The target is a 3-oxoacyl-[acyl-carrier-protein] synthase III C-terminal domain-containing protein from Actinomycetes.

Target sequence: MGWNVSANGFQLVMSRDVPRMASDYLGAEVTDFLSEYGLTTADVSTWVCHPGGPKVLDAVSEALDVPSAALRHSWDSMRDNGNISSASVLDVLNRTLTAPPARGTTGLLLAMGPGFSFELVLLGW

Starting binder, the first parent sequence: MNSLGDAFRSIMLGQLQSLGPGSAESPAARAELMDKIREAASGDEPDEVSDEGIAEIREAIEQMTDPRDRQMMLNMLDLFEEILRKWRALRQ

The predicted pose of the binder on its target:
Amino acid sequence: MGWNVSANGFQLVMSRDVPRMASDYLGAEVTDFLSEYGLTTADVSTWVCHPGGPKVLDAVSEALDVPSAALRHSWDSMRDNGNISSASVLDVLNRTLTAPPARGTTGLLLAMGPGFSFELVLLGW
Amino acid sequence: MNSLGDAFRSIMLGQLQSLGPGSAESPAARAELMDKIREAASGDEPDEVSDEGIAEIREAIEQMTDPRDRQMMLNMLDLFEEILRKWRALRQ
């Protein structure tokens, strides 16, 4: 099973194996999305990732070639709250803003909506 | 350029869509709430979500018929307001 990319994100078509699909597709889809803005994954200094589970976060870290420390707020949110649906990525964003990124840098938010799509949102600090 | 407004729209609409049509008083009420969410994130400034739009969305959420769904949407809106406050402080 696969997923499709929308104008500012991608859509999970059908899968019970989200960590594997994230590993298989996410890297290319994020790279393509960023290239529309003249950016690469190396240009992204802050990652606000929906905490979909330990295997999902591991798959994201591997697919994007970023250390687990870059996803620390995602791991902390999952540890403290579990999966609270769409509110989870908001918790990660709120934690990120408590010790805010450097002004002028780029972030990427990865949202996962129940039942329809993953969304990519480019953030400028 | 993508923005906090894009995040607001994506996350709030996604959550509302996942709750199904029974969460709102009617299909028209549901559509109006979706439109208010879209409008709140469509201001002239990048990264702006209007205070007026948030207030209208809160009022519309208060009219939702399922109390669990209503409270979930209110909690998300409260969290967005905190995020927006921090975001605005960063940009000064």

Every structure and every verdict on binding below is inferred from computer predictions; nothing has been measured in the laboratory.

Problem: The first step applies Q15N/L90K to the parent sequence. On the binder's helix 1, Gln15 hydrogen-bonds to the target's Ser85 and Ser86. On helix 4, Leu90 rests on the target's Pro100. Can a shorter amide and a positive charge do these jobs?

Solution: The pair is predicted to impair binding, so the parent sequence stays. Lys90 touches Pro100 and Trp125 and hydrogen-bonds to the backbone of Pro101, but Asn15 only grazes Ser86 and Ala87, and the binder shifts. Asn's shorter side chain probably costs the serine contacts, though the two swaps are not separated.

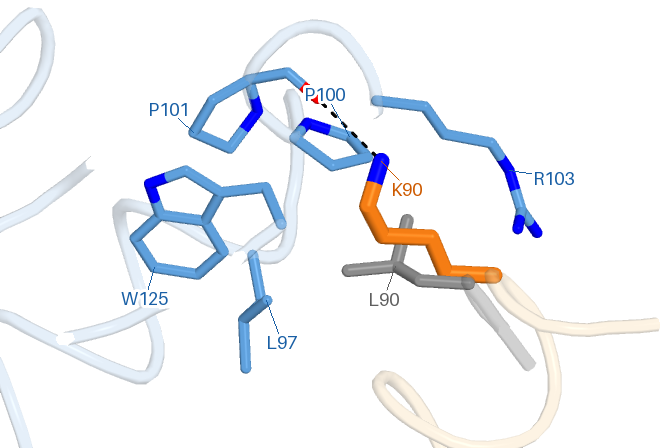
Close-up of L90K, with the old side chain in gray, the new one in orange and target residues Leu97, Pro100, Pro101, Arg103 and Trp125 in blue. Here and below, any dashes link polar atoms that lie close in one sampled model; only those that persist from model to model count as bonds in the text.

Problem: Next comes A7N/S10E/L79Y. Ala7 and Ser10, on helix 1, make only light contact with the target, Ala7 near Leu109 and Val121 and Ser10 near Glu119. Leu79, on helix 4, lies against Leu90, Asp91 and Asn94. What happens when all three grow more polar or larger?

Solution: A large predicted loss; the parent sequence is kept. The model no longer settles on a reliable placement, so there are no new contacts to interpret. One plausible contributor is S10E, which would put a negative charge near the target's own Glu119.

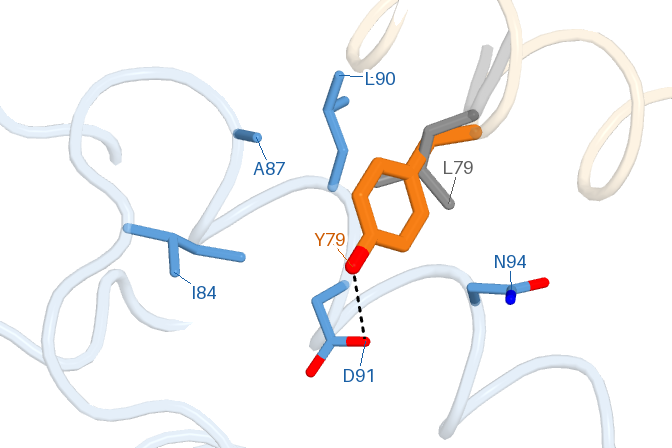
Close-up of L79Y, with target residues Ile84, Ala87, Leu90, Asp91 and Asn94.

Problem: This step tries N2T/L79P/E82Y. Asn2, in the N-terminal loop, lies near the target's Asn8 and Leu122. Leu79 contacts Leu90, Asp91 and Asn94, and Glu82, also on helix 4, hydrogen-bonds to Asn94. Does the helix 4 surface survive?

Solution: The triple swap is predicted to destabilize the complex strongly, and it is dropped. Again no dependable placement emerges. Proline tends to break helices, so L79P is a likely suspect, but the step does not isolate it.

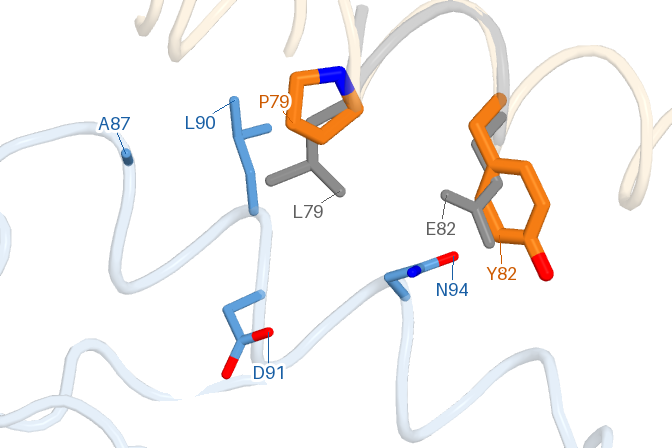
Close-up of L79P and E82Y, the variant laid onto the earlier design's pose, with target residues Ala87, Leu90, Asp91 and Asn94.

Problem: Now I11V/L90M. Ile11, on helix 1, sits against the target's Ser86, Val89 and Leu90, while Leu90 of the binder covers Pro100. Both swaps keep the side chains nonpolar. Is so mild a change worth anything?

Solution: It is predicted to be highly beneficial, and both swaps enter the parent sequence. Val11 keeps the same three contacts. Met90 reaches Leu97 and Trp125 as well as Pro100, and neighbouring Arg91 gains a hydrogen bond to the backbone of Trp125, despite lying near the like-charged Arg103. Methionine's long, flexible side chain may explain the wider nonpolar contact.

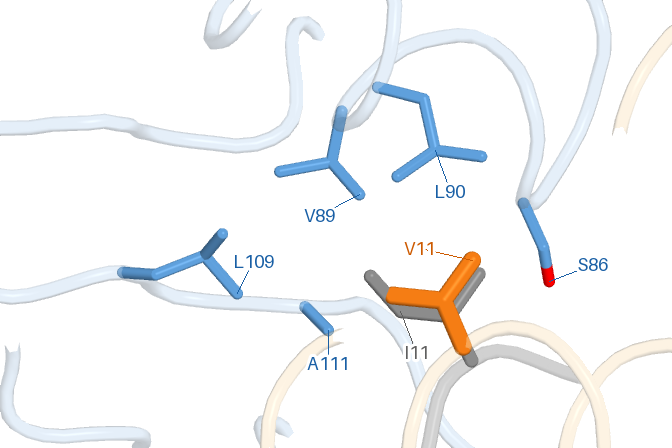
Close-up of I11V, with target residues Ser86, Val89, Leu90, Leu109 and Ala111.

Problem: The step S10Y/V11W puts two aromatic rings side by side on helix 1. In the parent sequence Ser10 hydrogen-bonds to the target's Glu119, and Val11 touches Ser86, Val89 and Leu90. Will more surface mean a better fit?

Solution: Binding is predicted to be impaired, and neither swap is kept. Trp11 does add Leu109 and Ala111 to its contacts, and Tyr10 lies on Glu119. Yet the binder shifts and Gln15 no longer rests on Ser86. The rings are probably too bulky for the existing arrangement.

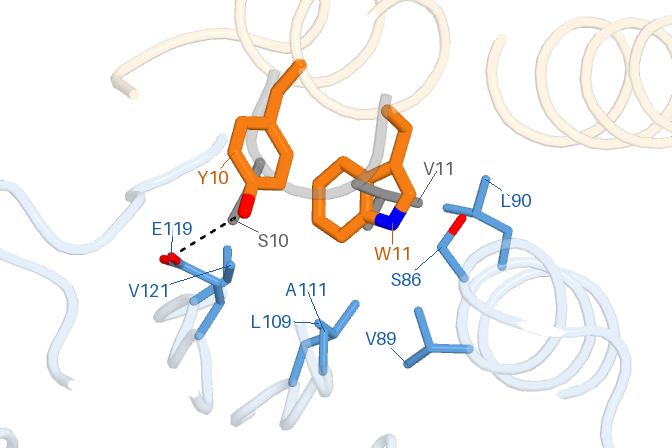
Close-up of S10Y and V11W, with target residues Ser86, Val89, Leu90, Leu109, Ala111, Glu119 and Val121.

Problem: L4V/E82R follows. Leu4, on helix 1, lies lightly near the target's Leu93 and Leu123. Glu82 hydrogen-bonds to Asn94. How much can a trimmed side chain and a reversed charge cost?

Solution: A great deal, by prediction: the change is strongly deleterious and the parent sequence stands. Val4 keeps only a light touch on Leu123, and Arg82 scarcely meets Asn94. These small contact losses do not fully explain so large a drop, nor do they show which swap matters more.

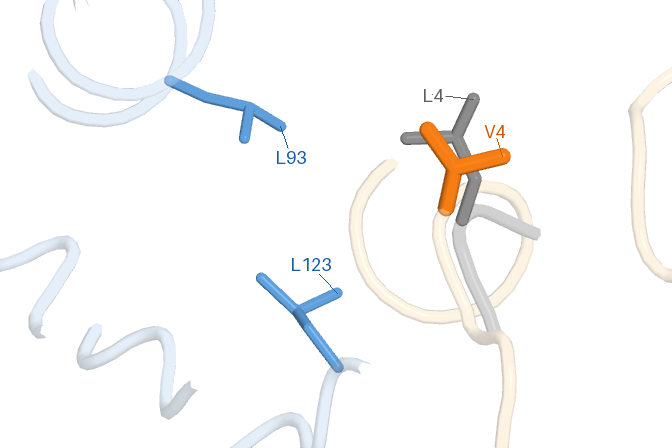
Close-up of L4V, with target residues Leu93 and Leu123.

Problem: Consider M90L/R91A, at the end of helix 4. Met90 spans the target's Leu97, Pro100 and Trp125; Arg91 hydrogen-bonds to the backbone of Gly124 and Trp125 but sits near Arg103. Does removing that like charge help?

Solution: No; a large predicted loss follows, and both swaps are discarded. Leu90 retains only Pro100, and Ala91 has no lasting contact with the target. The lost backbone hydrogen bonds probably outweigh any relief from repulsion, though the shorter residue at 90 may contribute.

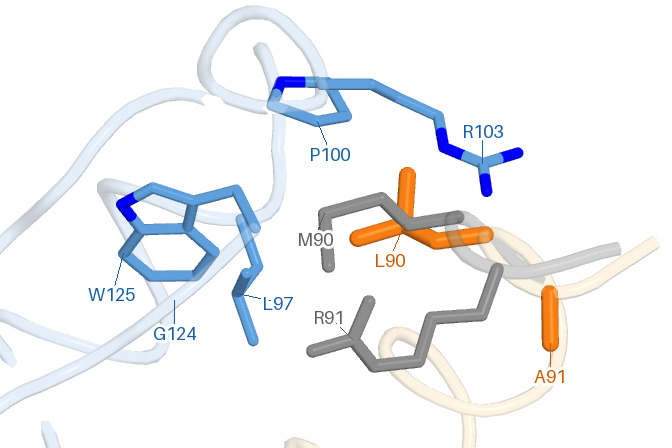
Close-up of M90L and R91A, with target residues Leu97, Pro100, Arg103, Gly124 and Trp125.

Problem: With G14L/Q15E, helix 1 gains a nonpolar side chain and a negative charge. Gly14 merely brushes the target's Ser86, while Gln15 hydrogen-bonds to Ser85 and Ser86. Which way does the balance tip?

Solution: The step is predicted to improve binding, and Leu14 and Glu15 join the parent sequence. Leu14 covers Ala111, Met112 and Glu119. Glu15 hydrogen-bonds to Ser85 and to the backbone of Ser86. New nonpolar contact from Leu14 is a reasonable explanation, even though Ser10 loses its hydrogen bond to Glu119.

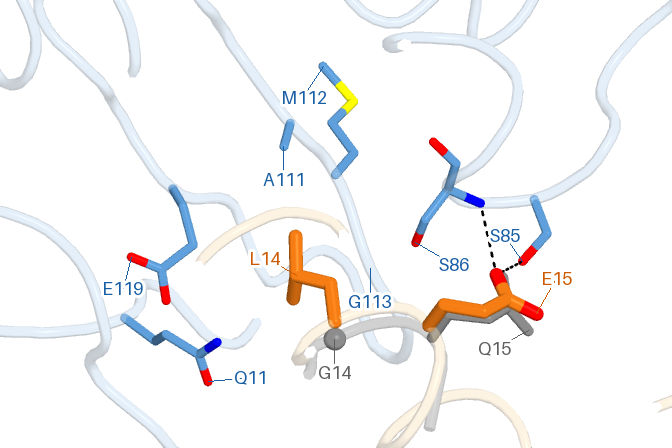
Close-up of G14L and Q15E, with target residues Gln11, Ser85, Ser86, Ala111, Met112, Gly113 and Glu119.

Problem: E56K/I83V pairs a distant swap with a central one. Glu56, on helix 3, has no steady target contact. Ile83, on helix 4, touches the target's Leu90, Leu93, Asn94 and Leu97. Can one methylene group matter?

Solution: The pair is predicted to be deleterious, and the parent sequence is unchanged. Lys56 still touches nothing on the target. Val83 keeps Leu93 and Asn94 but loses Leu90 and Leu97, which fits its smaller size. Ser3's hydrogen bond to the backbone of Gly124 also disappears.

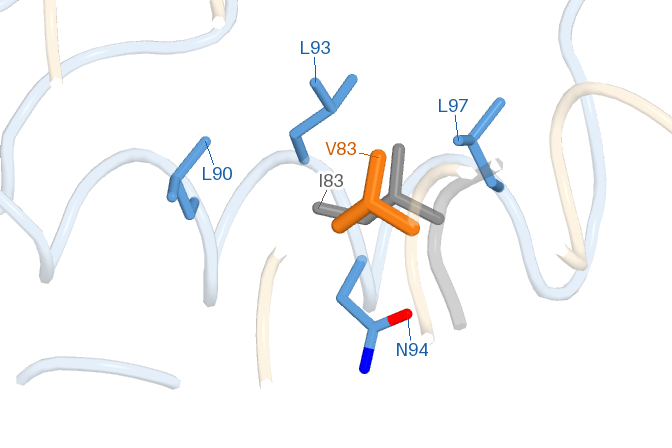
Close-up of I83V, with target residues Leu90, Leu93, Asn94 and Leu97.

Problem: A7R/L14F offers helix 1 a charge and a ring. Ala7 lies lightly near the target's Leu109, Val121 and Leu123; Leu14 covers Ala111, Met112 and Glu119. Might Arg7 find a partner in Glu119?

Solution: It does, forming a salt bridge, yet the complex is predicted to be strongly destabilized and the step is rejected. Phe14 now rests on Ser86 instead of its former neighbours, the binder shifts, and Val11 loses Val89. The larger ring may not fit where leucine did, but Arg7 could equally be responsible.

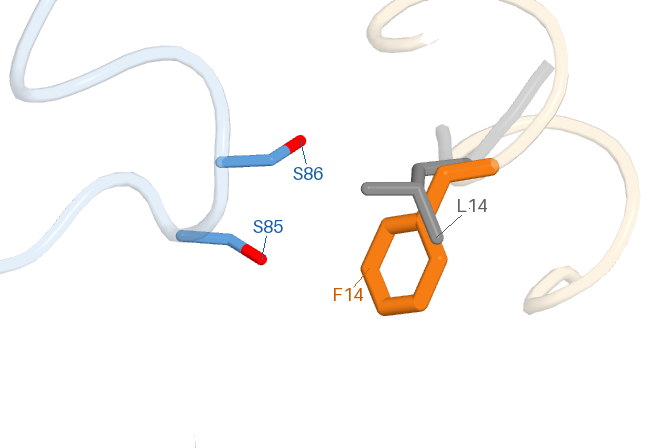
Close-up of L14F, the old binder laid onto the new pose, with target residues Ser85 and Ser86.

Problem: S10V/M76W/I83V changes three positions. Ser10 lies lightly near the target's Glu119 and Val121. Met76, on helix 4, contacts Ser86, Ala87 and Leu90. Ile83 touches Leu90, Leu93, Asn94 and Leu97. What does the combination yield?

Solution: A predicted gain, and all three swaps are carried forward. Val10 settles on Glu119 and Val121. Trp76 meets Ile84, Ala87 and Ser88 and hydrogen-bonds to Ser85. Val83 keeps just Leu93 and Asn94. The added nonpolar contact may outweigh that trimming, but the share of each swap is unknown.

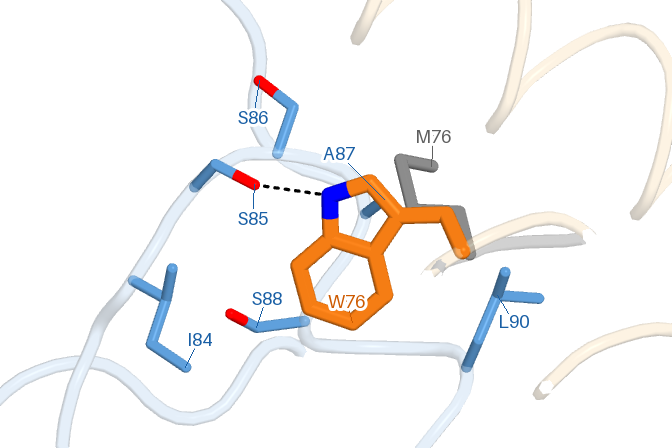
Close-up of M76W, with target residues Ile84, Ser85, Ser86, Ala87, Ser88 and Leu90.

Problem: Is the new tryptophan essential? M1P/W76A removes it, along with its contacts to the target's Ile84, Ala87 and Ser88 and its hydrogen bond to Ser85. It also replaces Met1, a loop residue lying on Leu122.

Solution: The change is predicted to be neutral, so the parent sequence is retained. Pro1 has no steady contact, and Ala76 only skims Ala87 and Leu90. Trp76 therefore looks less important than its contacts suggest, unless the other swap compensates.

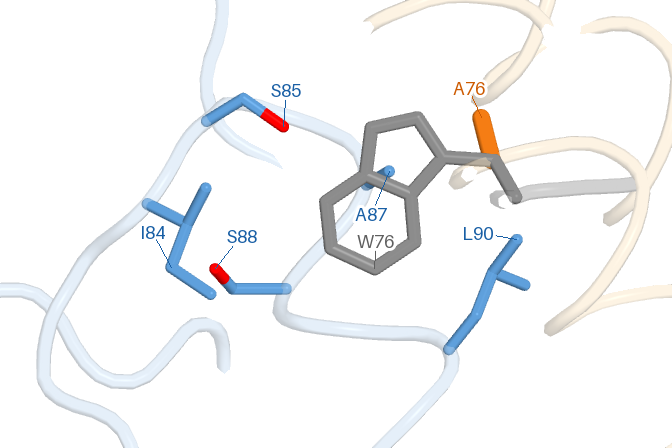
Close-up of W76A, with target residues Ile84, Ser85, Ala87, Ser88 and Leu90.

Problem: W87E/M90V alters two neighbours on helix 4. Trp87 lies on the target's Leu97 and Trp125; Met90 spans Leu97, Pro100 and Trp125. Can this nonpolar corner accept a charge and a shorter chain?

Solution: Apparently not: the pair is predicted to impair binding severely, and it is not adopted. Glu87 makes only slight contact with Leu97 and Trp125, Val90 keeps Pro100 alone, and Arg91 loses its hydrogen bond to the backbone of Gly124. A charged residue is a poor substitute for an aromatic one beside nonpolar neighbours.

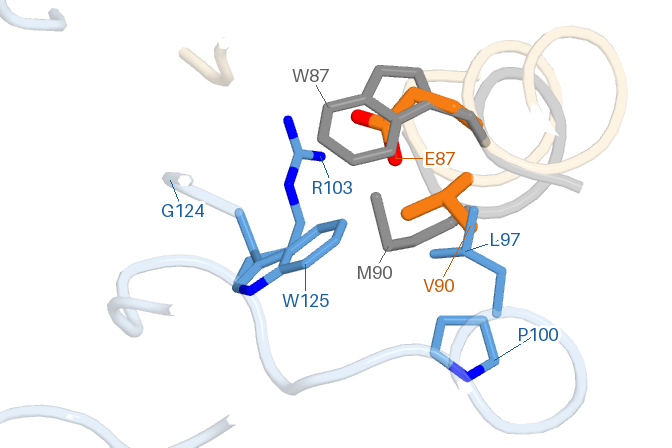
Close-up of W87E and M90V, with target residues Leu97, Pro100, Arg103, Gly124 and Trp125.

Problem: N2W/E82Q/V83I enlarges Asn2, which lies lightly near the target's Leu122 and Leu123, neutralizes Glu82, which hydrogen-bonds to Asn94, and restores isoleucine at 83, where valine touches Leu93 and Asn94. Do the extra contacts pay?

Solution: The step is predicted to be deleterious, and the parent sequence holds. Trp2 covers Asn8, Tyr37 and Leu122, and Ile83 regains Leu90. Against that, Gln82 barely reaches Asn94, and Lys86 loses its packing there. Weaker contact around Asn94 may contribute, but the contacts do not settle the matter.

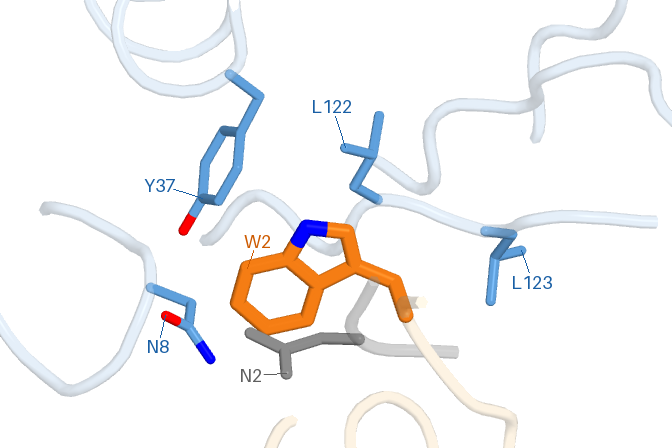
Close-up of N2W, with target residues Asn8, Tyr37, Leu122 and Leu123.

Problem: D6E/W76A/E82K revisits two positions. Asp6, on helix 1, lies lightly near the target's Val121. Trp76 contacts Ile84, Ala87 and Ser88 and hydrogen-bonds to Ser85, and Glu82 hydrogen-bonds to Asn94. Is their joint loss costly?

Solution: No clear change is predicted, and the parent sequence remains. Glu6 rests on Val121, whereas Ala76 and Lys82 make only faint contacts. The lost hydrogen bonds at 76 and 82 thus seem tolerable in this combination, perhaps because Glu6 compensates.

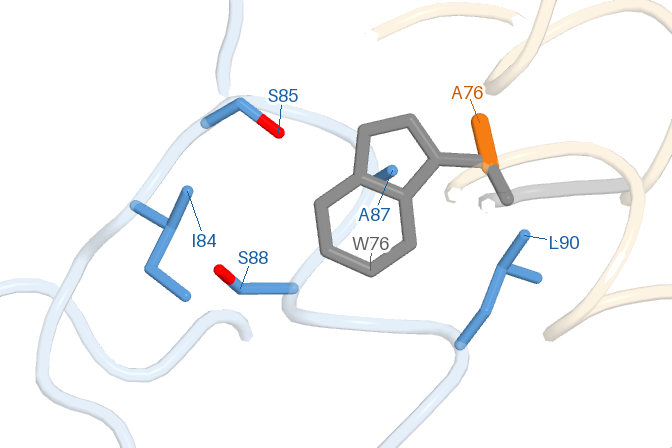
Close-up of W76A, with target residues Ile84, Ser85, Ala87, Ser88 and Leu90.

Problem: M1Y/V11D makes the loop end aromatic and helix 1 more charged. Met1 lies on the target's Leu122; Val11 contacts Ala87, Val89 and Leu90. Can Asp11 earn its place?

Solution: Asp11 does hydrogen-bond to Ser88 while still touching Val89 and Leu90, but the pair is predicted to be strongly deleterious and is left out. Tyr1 gains Tyr37, while Glu15 loses its hydrogen bonds to the backbone of Ser86 and Ala87. Placing a negative charge against nonpolar Val89 and Leu90 is a likely cost.

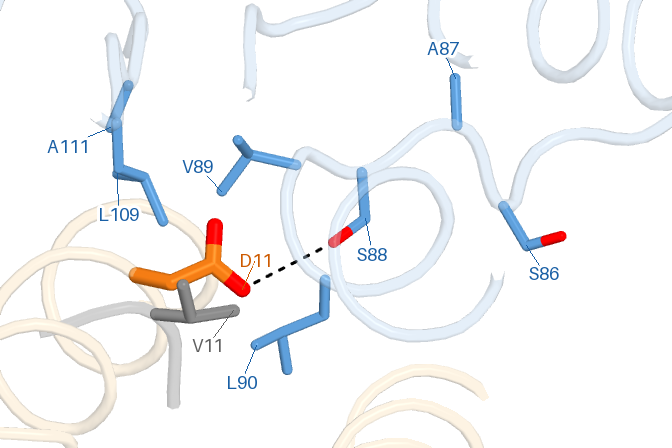
Close-up of V11D, with target residues Ser86, Ala87, Ser88, Val89, Leu90, Leu109 and Ala111.

The overall best is the parent sequence set by S10V/M76W/I83V, which also carries I11V/L90M and G14L/Q15E. It is predicted to bind far better than the starting binder.

Final binder: MNSLGDAFRVVMLLELQSLGPGSAESPAARAELMDKIREAASGDEPDEVSDEGIAEIREAIEQMTDPRDRQMMLNWLDLFEEVLRKWRAMRQ

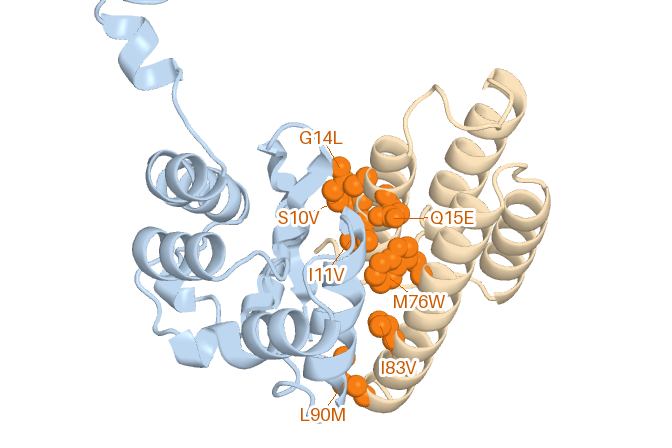
The whole final complex, target in pale blue and binder in pale orange, with the side chains that differ from the start as orange spheres.

What does this target want from a binder? The predictions favor two helices on a largely nonpolar surface edged with polar groups. On helix 1, position 11 suits a compact nonpolar residue such as valine; tryptophan and aspartate both come with losses. Position 14 favors leucine, and position 10 accepts valine beside Glu119 and Val121. Position 15 favors glutamate, which can hydrogen-bond around Ser85 and Ser86.

On helix 4, the predictions favor leucine at 79, tryptophan at 87 and methionine at 90, the last two covering Leu97 and Trp125, with Arg91 holding the backbone nearby. Position 83 needs a branched nonpolar residue, but valine versus isoleucine is unresolved. Trp76 appears dispensable, and the evidence on Glu82 is mixed. The changes to avoid are proline at 79, charge at 11 or 87, and bulky rings on helix 1. Most of these swaps were tried in company, so each lesson is a lead to test rather than a rule.